# Fitting a helical minibinder to a flavin oxidoreductase

The surface covered by the binder was a largely nonpolar patch of strands, bordered by a loop bearing an aspartate and by a helical stretch bearing a tryptophan. It belonged to an NAD(P)H-flavin oxidoreductase with an FMN-binding domain, from an unclassified Bradyrhizobium.

Target sequence: MSVITVGRGDEITGMTVSSLSSLSVDPPSVIVSLNRNASSWPILQRERVFGANLLAADQIDVAERFAGKGGLKGAERFAGAEWRRHVTGVPLLAGALAALDCEVEEIIERHSHGIVIGRVVHVEVAPQAAALAYWHGGYVPVDREDDLARLAALSVPDPRLPPKR

Starting 85-residue minibinder: SKAMRKARLQASRDEVFLVMIAAEFADNQGDKETLQRIKSIMGLMLAAYFGDPSLYKEIMKQSDVKEIEKIINELFDEEEAEIDS

Co-folded model of the target and the binder:
């Protein structure tokens, strides 16, 4: 689950998507399908920059806010989380597994959606503790050998993991 | 079902490759500190997805981002082949 963020300054918004994917590792590029009726769309078209934020497991509240839970719109969606701006000026989510600062390379409009290709121009990543929260919803740092032993002792598969044969 | 397992495997692969893109960018910038953090995240994700904590150490010891990408592809390709068998 990911959040696309758009806008600079005070005119900011974003939307939760399931369509964010890698396009190319070299050069670092992403592809995402966005509903052209979303409030994010005209801002994306005008500014031609966006943030692509891959959520950590403990950031479900962010996913819900950017899906419009509670009727939240625009800048209101950003409350309750920490955001940082870098090269493009678009807000990037602190603590995301990866937050990618992107410039639009191409837009292909099809039906109700636009296919957006973005070139990565900056990255932010979670500290190790936030990455461990993705594992089990708790904080277990992996910067030590005993943390690896604790990971090995875990008995309950993540339901998102492929089953072992 | 085989179709369900393949869909979950592909979803996991897509997530890892979004992080792989961040790694390639950090490497292109010569940003070793950021690259180490991204490798830690990828190693954790792979250890979790495959239930194999040794994958964390395997990723962390690689200095070449292209070798990491190769390891990731081999892991997912092998798992997909096992689903089909």
């Amino acid at each position: 689950m990911s959040v696309i963020t758009v806008g600079r300054g005070d005119e900011i918004t974003g939307m939760t998507v399931s369509s964010l994917s890698s396009l190319s590792v070299d050069p670092p590029s992403v592809i995402v399908s966005l509903n052209r009726n979303a409030s994010s769309w005209p801002i994306l078209q005008r500014e031609r920059v966006f943030g692509a934020n891959l959520l950590a497991a403990d950031q479900i509240d962010v996913a819900e806010r950017f899906a419009g839970k509670g009727g939240l719109k625009g800048a209101e969606r950003f409350a309750g989380a920490e955001w940082r701006r870098h090269v493009t000026g678009v807000p990037l989510l602190a603590g995301a597994l990866a937050a990618l600062d992107c410039e639009v390379e191409e837009i292909i409009e099809r039906h109700s959606h636009g296919i957006v290709i973005g070139r990565v121009v900056h990255v932010e990543v979670a500290p190790q503790a936030a990455a461990l929260a993705y594992w089990h919803g708790g904080y277990v740092p992996v910067d030590r050998e005993d943390d690896l032993a604790r990971l090995a002792a875990l008995s309950v598969p993540d339901p998102r993991l492929p089953p072992k044969r | 079902s085989k179709a369900m397992r393949k869909a979950r495997l592909q979803a996991s692969r897509d997530e890892v490759f979004l992080v792989m893109i961040a790694a390639e960018f950090a490497d292109n910038q010569g940003d070793k500190e950021t690259l180490q953090r991204i490798k830690s995240i990828m190693g954790l994700m792979l250890a979790a997805y495959f239930g194999d904590p040794s994958l964390y150490k395997e990723i962390m010891k690689q200095s070449d981002v292209k070798e990491i990408e190769k390891i990731i592809n081999e892991l997912f390709d092998e798992e997909e082949a096992e689903i089909d068998s």

All structures were computed, and each outcome reflects how a predictive model scored the interface, with nothing measured. Every candidate was made from the working design, the best so far, and compared with it. Substitutions always refer to the binder.

## The strand patch and its outskirts

The first candidate, F50Y/E82Y, changed two residues with no consistent target contact. It was about level with the start by the score. Both tyrosines reached target Pro162 in a shifted pose, showing that added contacts need not bring a gain.

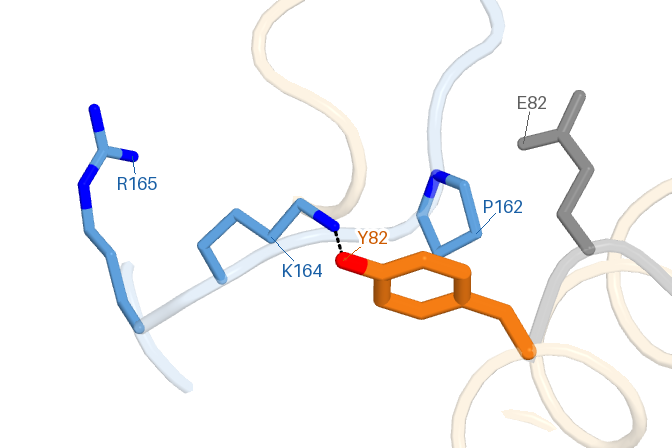
E82Y near target Pro162, Lys164 and Arg165, with the old side chain gray, the new one orange and target residues blue. Each close-up shows one of several predicted models, with close polar atoms joined by dashes; some don't hold up in repeat predictions, and the text doesn't count them.

F25L/E82Y repeated one of those substitutions and changed binder Phe25, which lay against target Pro28 and the strand from Val120 to Val123. This candidate was far inferior by the score. Leucine kept the same neighbors, while Tyr82 grazed target Arg165. Since E82Y had been tolerated earlier, losing the broad aromatic face was the likelier cause.

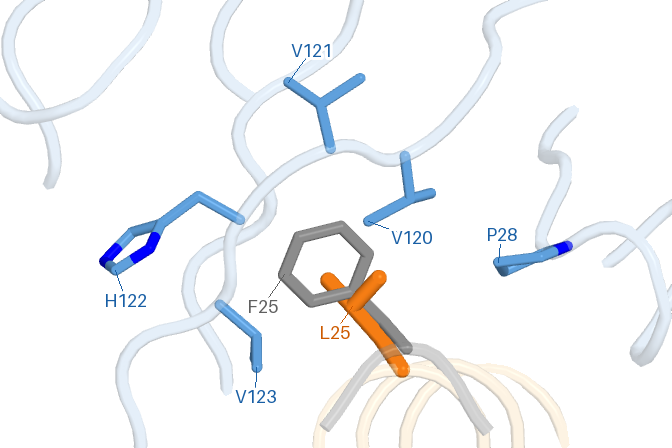
F25L beside target Pro28 and Val120 through Val123.

L44A trimmed a binder leucine that touched target Ala131, Leu132, Trp135 and Leu151. The score hardly moved. Alanine only brushed Leu132, suggesting that the leucine's packing had contributed little.

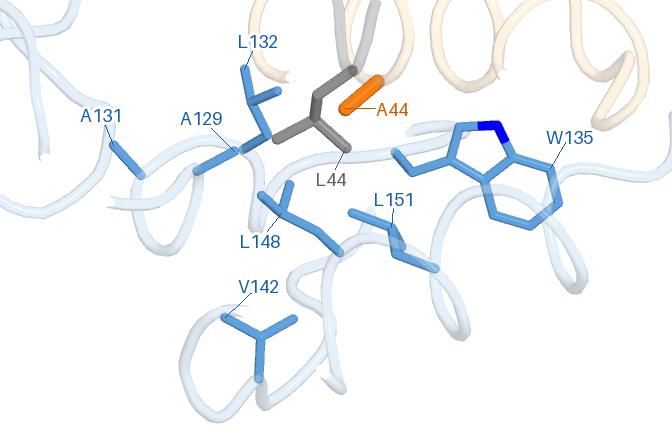
L44A among target residues including Ala131, Leu132, Trp135 and Leu151.

## The loop around target Val25 and Asp26

I21V shortened binder Ile21, which rested on target Ser22, Ser24, Val25 and Pro28. Superior by the score, it became the working design. Valine kept these contacts except Ser24, and the pose shifted. The smaller branched side chain may have let the first helix settle more comfortably.

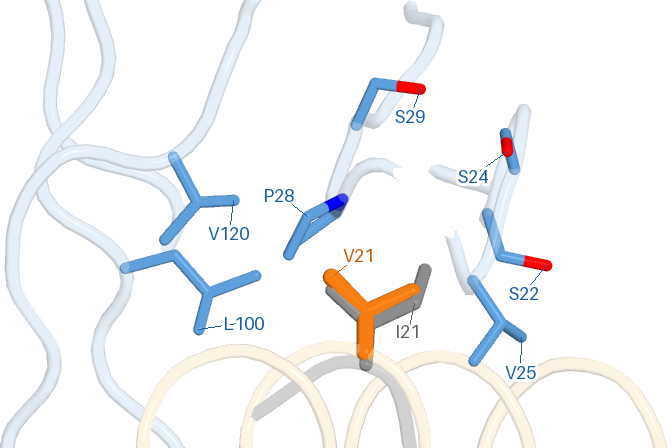
I21V near target Ser22, Ser24, Val25 and Pro28.

E24Q/L44A changed binder Glu24, which met target Val25, Asp26 and Pro28, and binder Leu44, by then touching only target Leu132. The pair proved superior by the score, and both were carried forward. Gln24 kept the loop contacts without placing a negative charge beside Asp26, while Ala44 skimmed target Ala131. Relief of repulsion was a plausible reason, given that L44A had been neutral earlier, although E24Q was never tried alone.

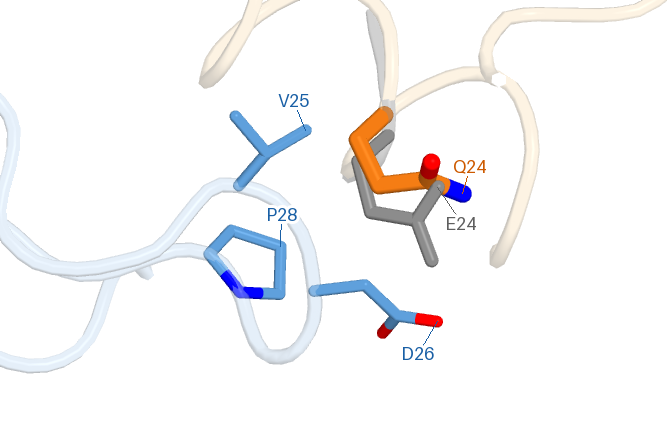
E24Q beside target Val25, Asp26 and Pro28.

D14Q replaced a binder aspartate in faint contact with target Ser21. The result was a near tie. Glutamine only grazed target Leu20 and Ser21, so this position was probably too peripheral for its charge to matter.

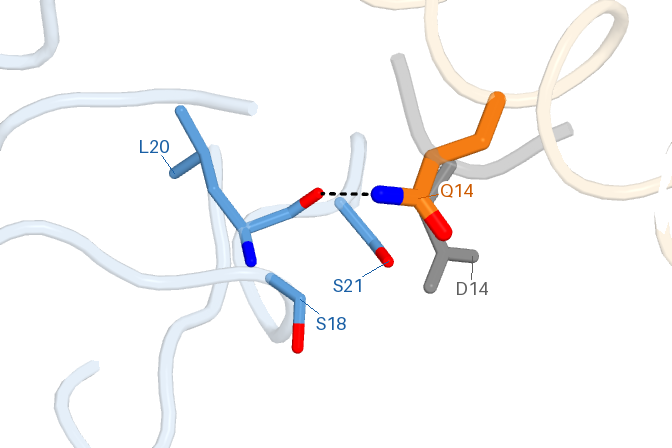
D14Q near target Ser18, Leu20 and Ser21.

F17P/M20F altered two first-helix residues that both leaned on target Val25. By the score, it was markedly inferior. Phe20 still met Val25, but Pro17 merely brushed target Ser22, and binder Gln24 lost target Asp26. Proline lacks the backbone hydrogen donor that a helix needs and may have distorted this one, though the bulkier Phe20 could have shared the blame.

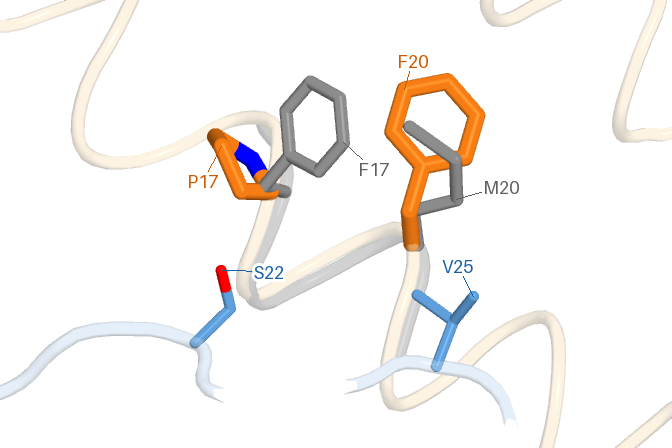
F17P/M20F beside target Ser22 and Val25.

## Across the strands to the target's helical flank

In A44S/Y49F, the original binder residues lightly touched target Ala131 and Lys164, respectively. The score stayed about the same. Ser44 met target Tyr139, and Phe49 met target Leu161 and Pro162, outlying contacts that apparently added little.

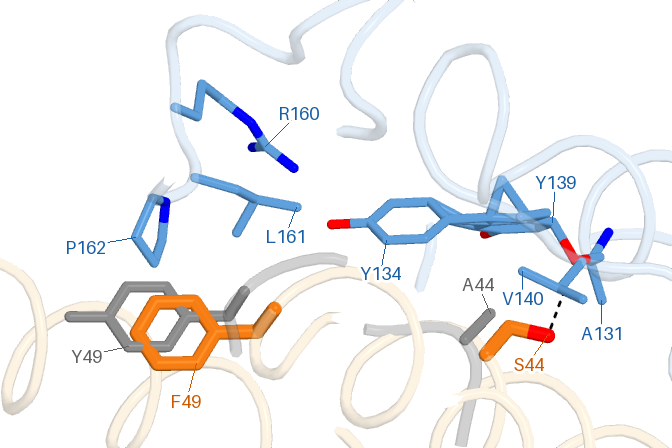
A44S/Y49F with target residues including Ala131, Tyr139, Leu161 and Pro162.

I41V shortened a second-helix residue lying against target Val125. It was neither superior nor inferior by the score. Valine made only glancing contact with target Leu97 and Ala126, and the contacts did not explain why the looser fit cost nothing.

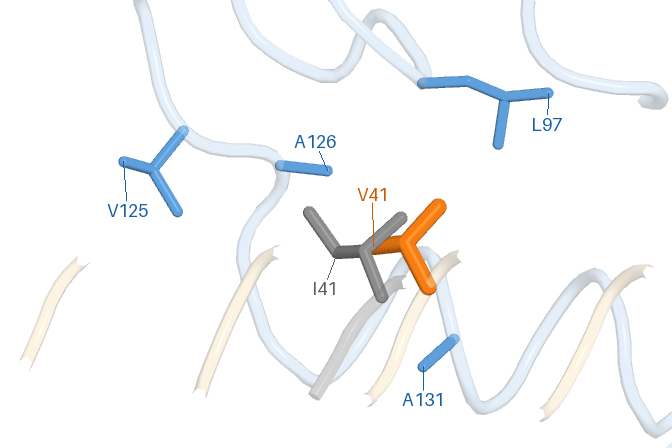
I41V near target Leu97, Val125, Ala126 and Ala131.

A22M enlarged binder Ala22, which faced target Val123. The candidate came out far inferior by the score. Methionine additionally reached target Ala98 and Leu100, but the pose moved, separating binder Glu15, Leu18 and Met45 from target Leu54, Ser21 and Leu97, respectively. The long side chain probably acted as a wedge where alanine had allowed a close approach.

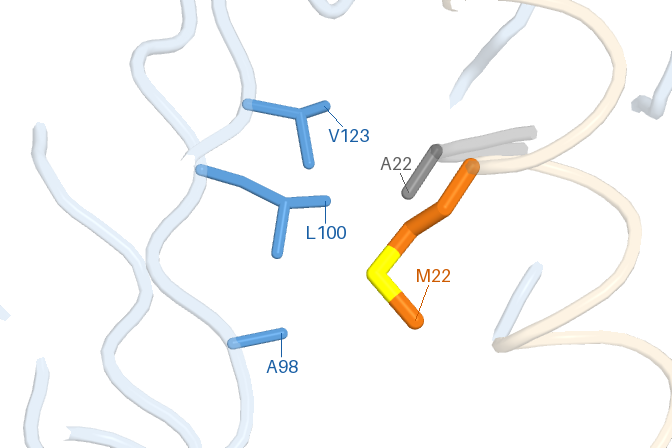
A22M facing target Ala98, Leu100 and Val123.

I38V/S40T changed binder Ile38, which sat on target Val125, and binder Ser40, which then had no regular partner. The score was essentially unchanged. Val38 retained Val125 and Thr40 met target Gln128, so these conservative changes seemed easily accommodated.

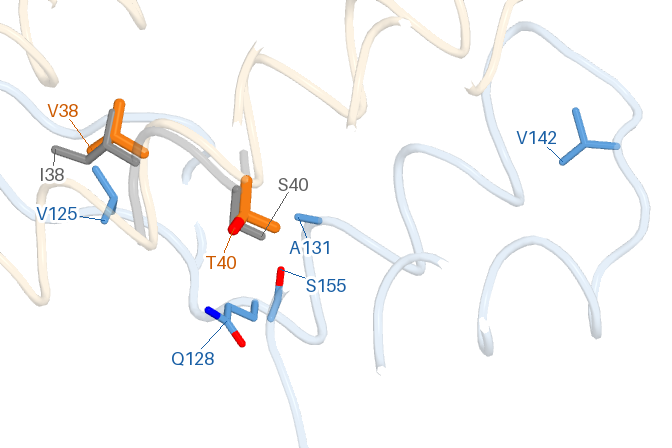
I38V/S40T near target residues including Val125 and Gln128.

P53S/E82Y replaced binder Pro53, which touched target Trp135, and the unengaged binder Glu82. It roughly matched the working design. Ser53 left the tryptophan and skimmed target Ala152, while Tyr82 lay against target Arg165. Either both changes mattered little or their effects cancelled.

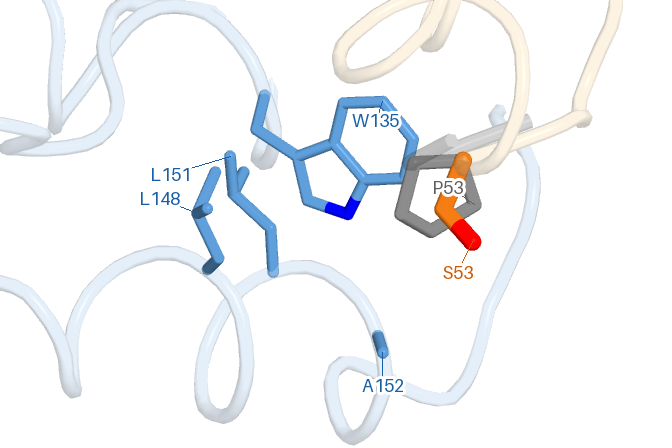
P53S with target Trp135, Leu148, Leu151 and Ala152.

## Around target Leu54, Val123 and Val125

L18I/I38A changed binder Leu18, nestled against target Leu20, Ser21 and Leu54, and binder Ile38, on target Val125. This pair was superior by the score and became the working design. Both positions kept their partners. As the pose shifted, binder Thr34 reached Val125, and binder Arg37 formed a hydrogen bond to its backbone and met target Pro127. Alanine may have let the second helix draw closer, but neither substitution was tested alone.

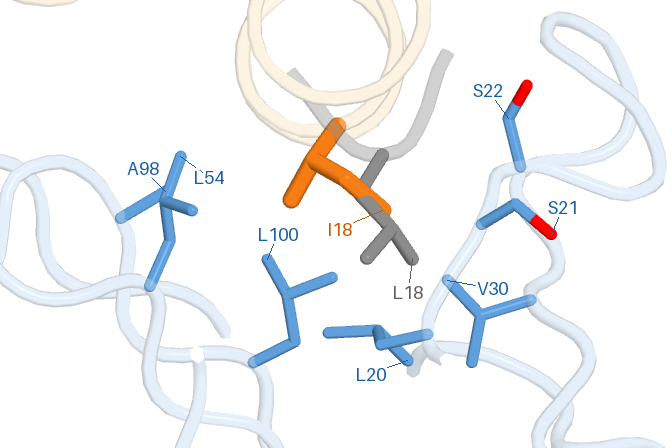
L18I among target residues including Leu20, Ser21 and Leu54.

T34L put a larger, nonpolar residue where binder Thr34 touched target Val125. No clear difference in score followed. Leucine spanned target Val123 and Val125, but binder Arg37 lost target Pro127, perhaps offsetting the added packing.

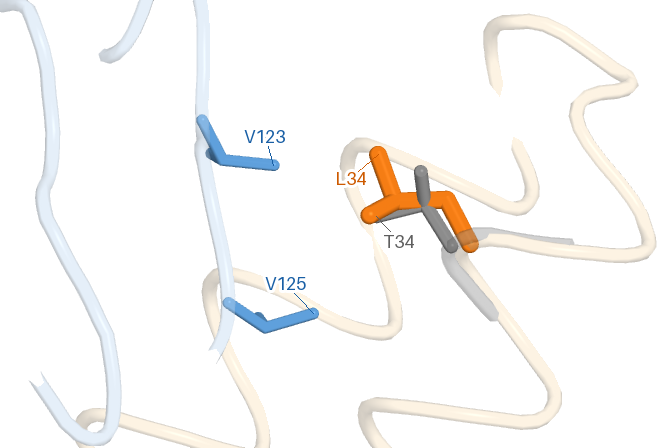
T34L near target Val123 and Val125, with the old binder overlaid on the new pose.

F25Y/D52P added a hydroxyl to the ring covering target Pro28 and Val120 through Val123, and replaced Asp52, a binder loop residue without a steady partner. The pair scored on a par with the working design. Tyr25 kept the ring's contacts and hydrogen-bonded to the backbone of target Val121, while Pro52 stayed unengaged. The new bond may only have repaid the cost of taking the hydroxyl out of water.

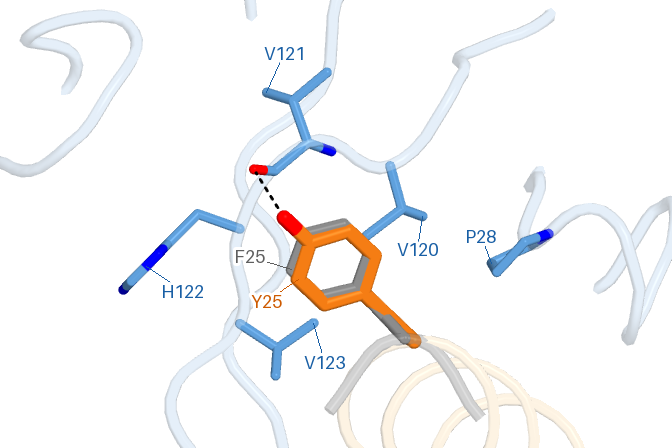
F25Y beside target Pro28 and Val120 through Val123.

## The rim and the Leu54 patch

Y49M/D52A changed two binder residues that by then had no lasting target contact. The score held about steady. Met49 grazed target Arg160 and Ala52 remained free. Target Trp135 exchanged binder Tyr56 for Ala48, consistent with an adaptable rim.

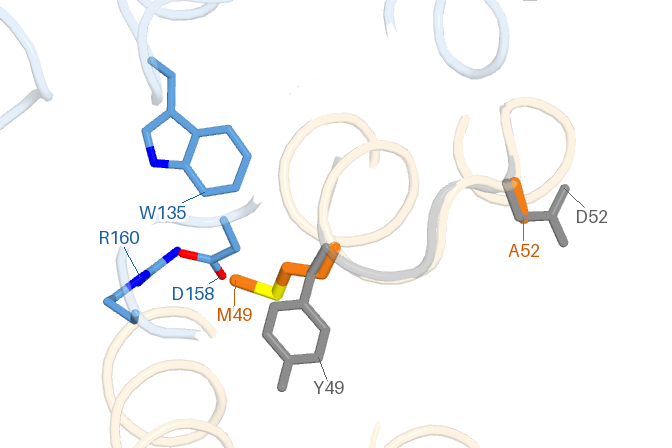
Y49M/D52A with target Trp135, Asp158 and Arg160, the old binder superimposed on the new pose.

S40P placed proline in the second helix, where binder Ser40 now touched target Gln128. It was comparable by the score. Proline kept that contact, although binder Gln24 lost target Pro28. The contacts did not reveal why a helical proline was tolerated here.

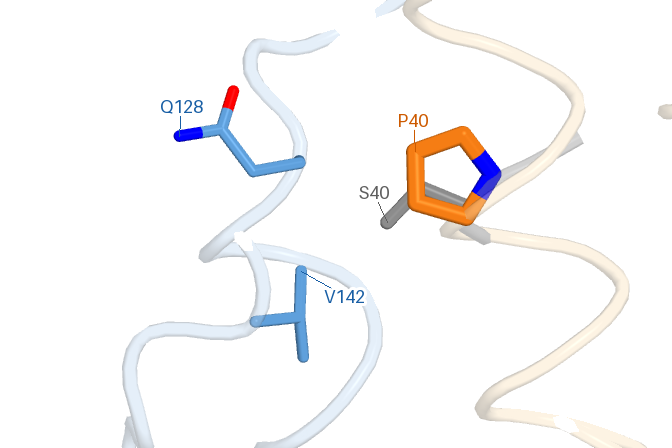
S40P near target Gln128 and Val142, with the old binder overlaid on the new pose.

I18T/Y49F changed binder Ile18, against target Leu20, Ser21 and Leu54, and the unengaged binder Tyr49. The score showed no real change. Thr18 retained only Leu54, and Phe49 reached target Pro162. Threonine's branched shape may have preserved enough packing, or the phenylalanine may have compensated.

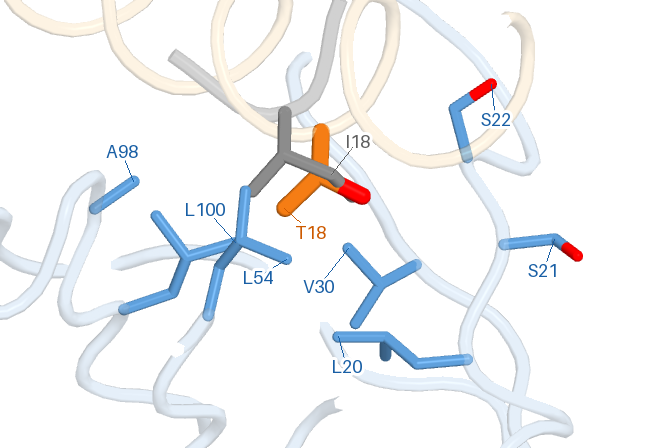
I18T among target residues including Leu20, Ser21 and Leu54.

## The whole interface

The best design carried L18I/I21V/E24Q/I38A/L44A. It was far superior to the start by the score, and its interface was predicted with confidence.

Final sequence: SKAMRKARLQASRDEVFIVMVAAQFADNQGDKETLQRAKSIMGAMLAAYFGDPSLYKEIMKQSDVKEIEKIINELFDEEEAEIDS

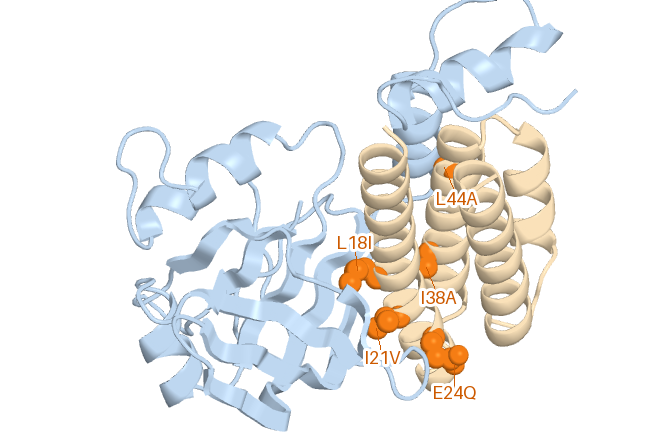
The final complex, with the target pale blue, the binder pale orange and side chains differing from the start as orange spheres.

The predictions favored a first helix fitted closely to the target's strands and loop. Binder position 25 suited an aromatic ring over target Pro28 and Val120 through Val123, position 22 a small alanine against target Val123, and position 21 a compact valine. Neutral glutamine appeared preferable at position 24, beside target Asp26. Binder Ile18 covered target Leu54, though threonine was tolerated in one pairing, and binder Phe17 and Met20 covered target Val25.

On the second helix, the favored arrangement placed binder Thr34 and a small Ala38 against target Val125, with binder Arg37 bonding to its backbone. Changes at binder positions 40, 49, 50, 52, 53 and 82 offered no evident gain. The predictions argued against bulk at position 22 and, less directly because the substitutions came in pairs, against losing the ring at 25, keeping a negative charge at 24, or combining proline at 17 with phenylalanine at 20.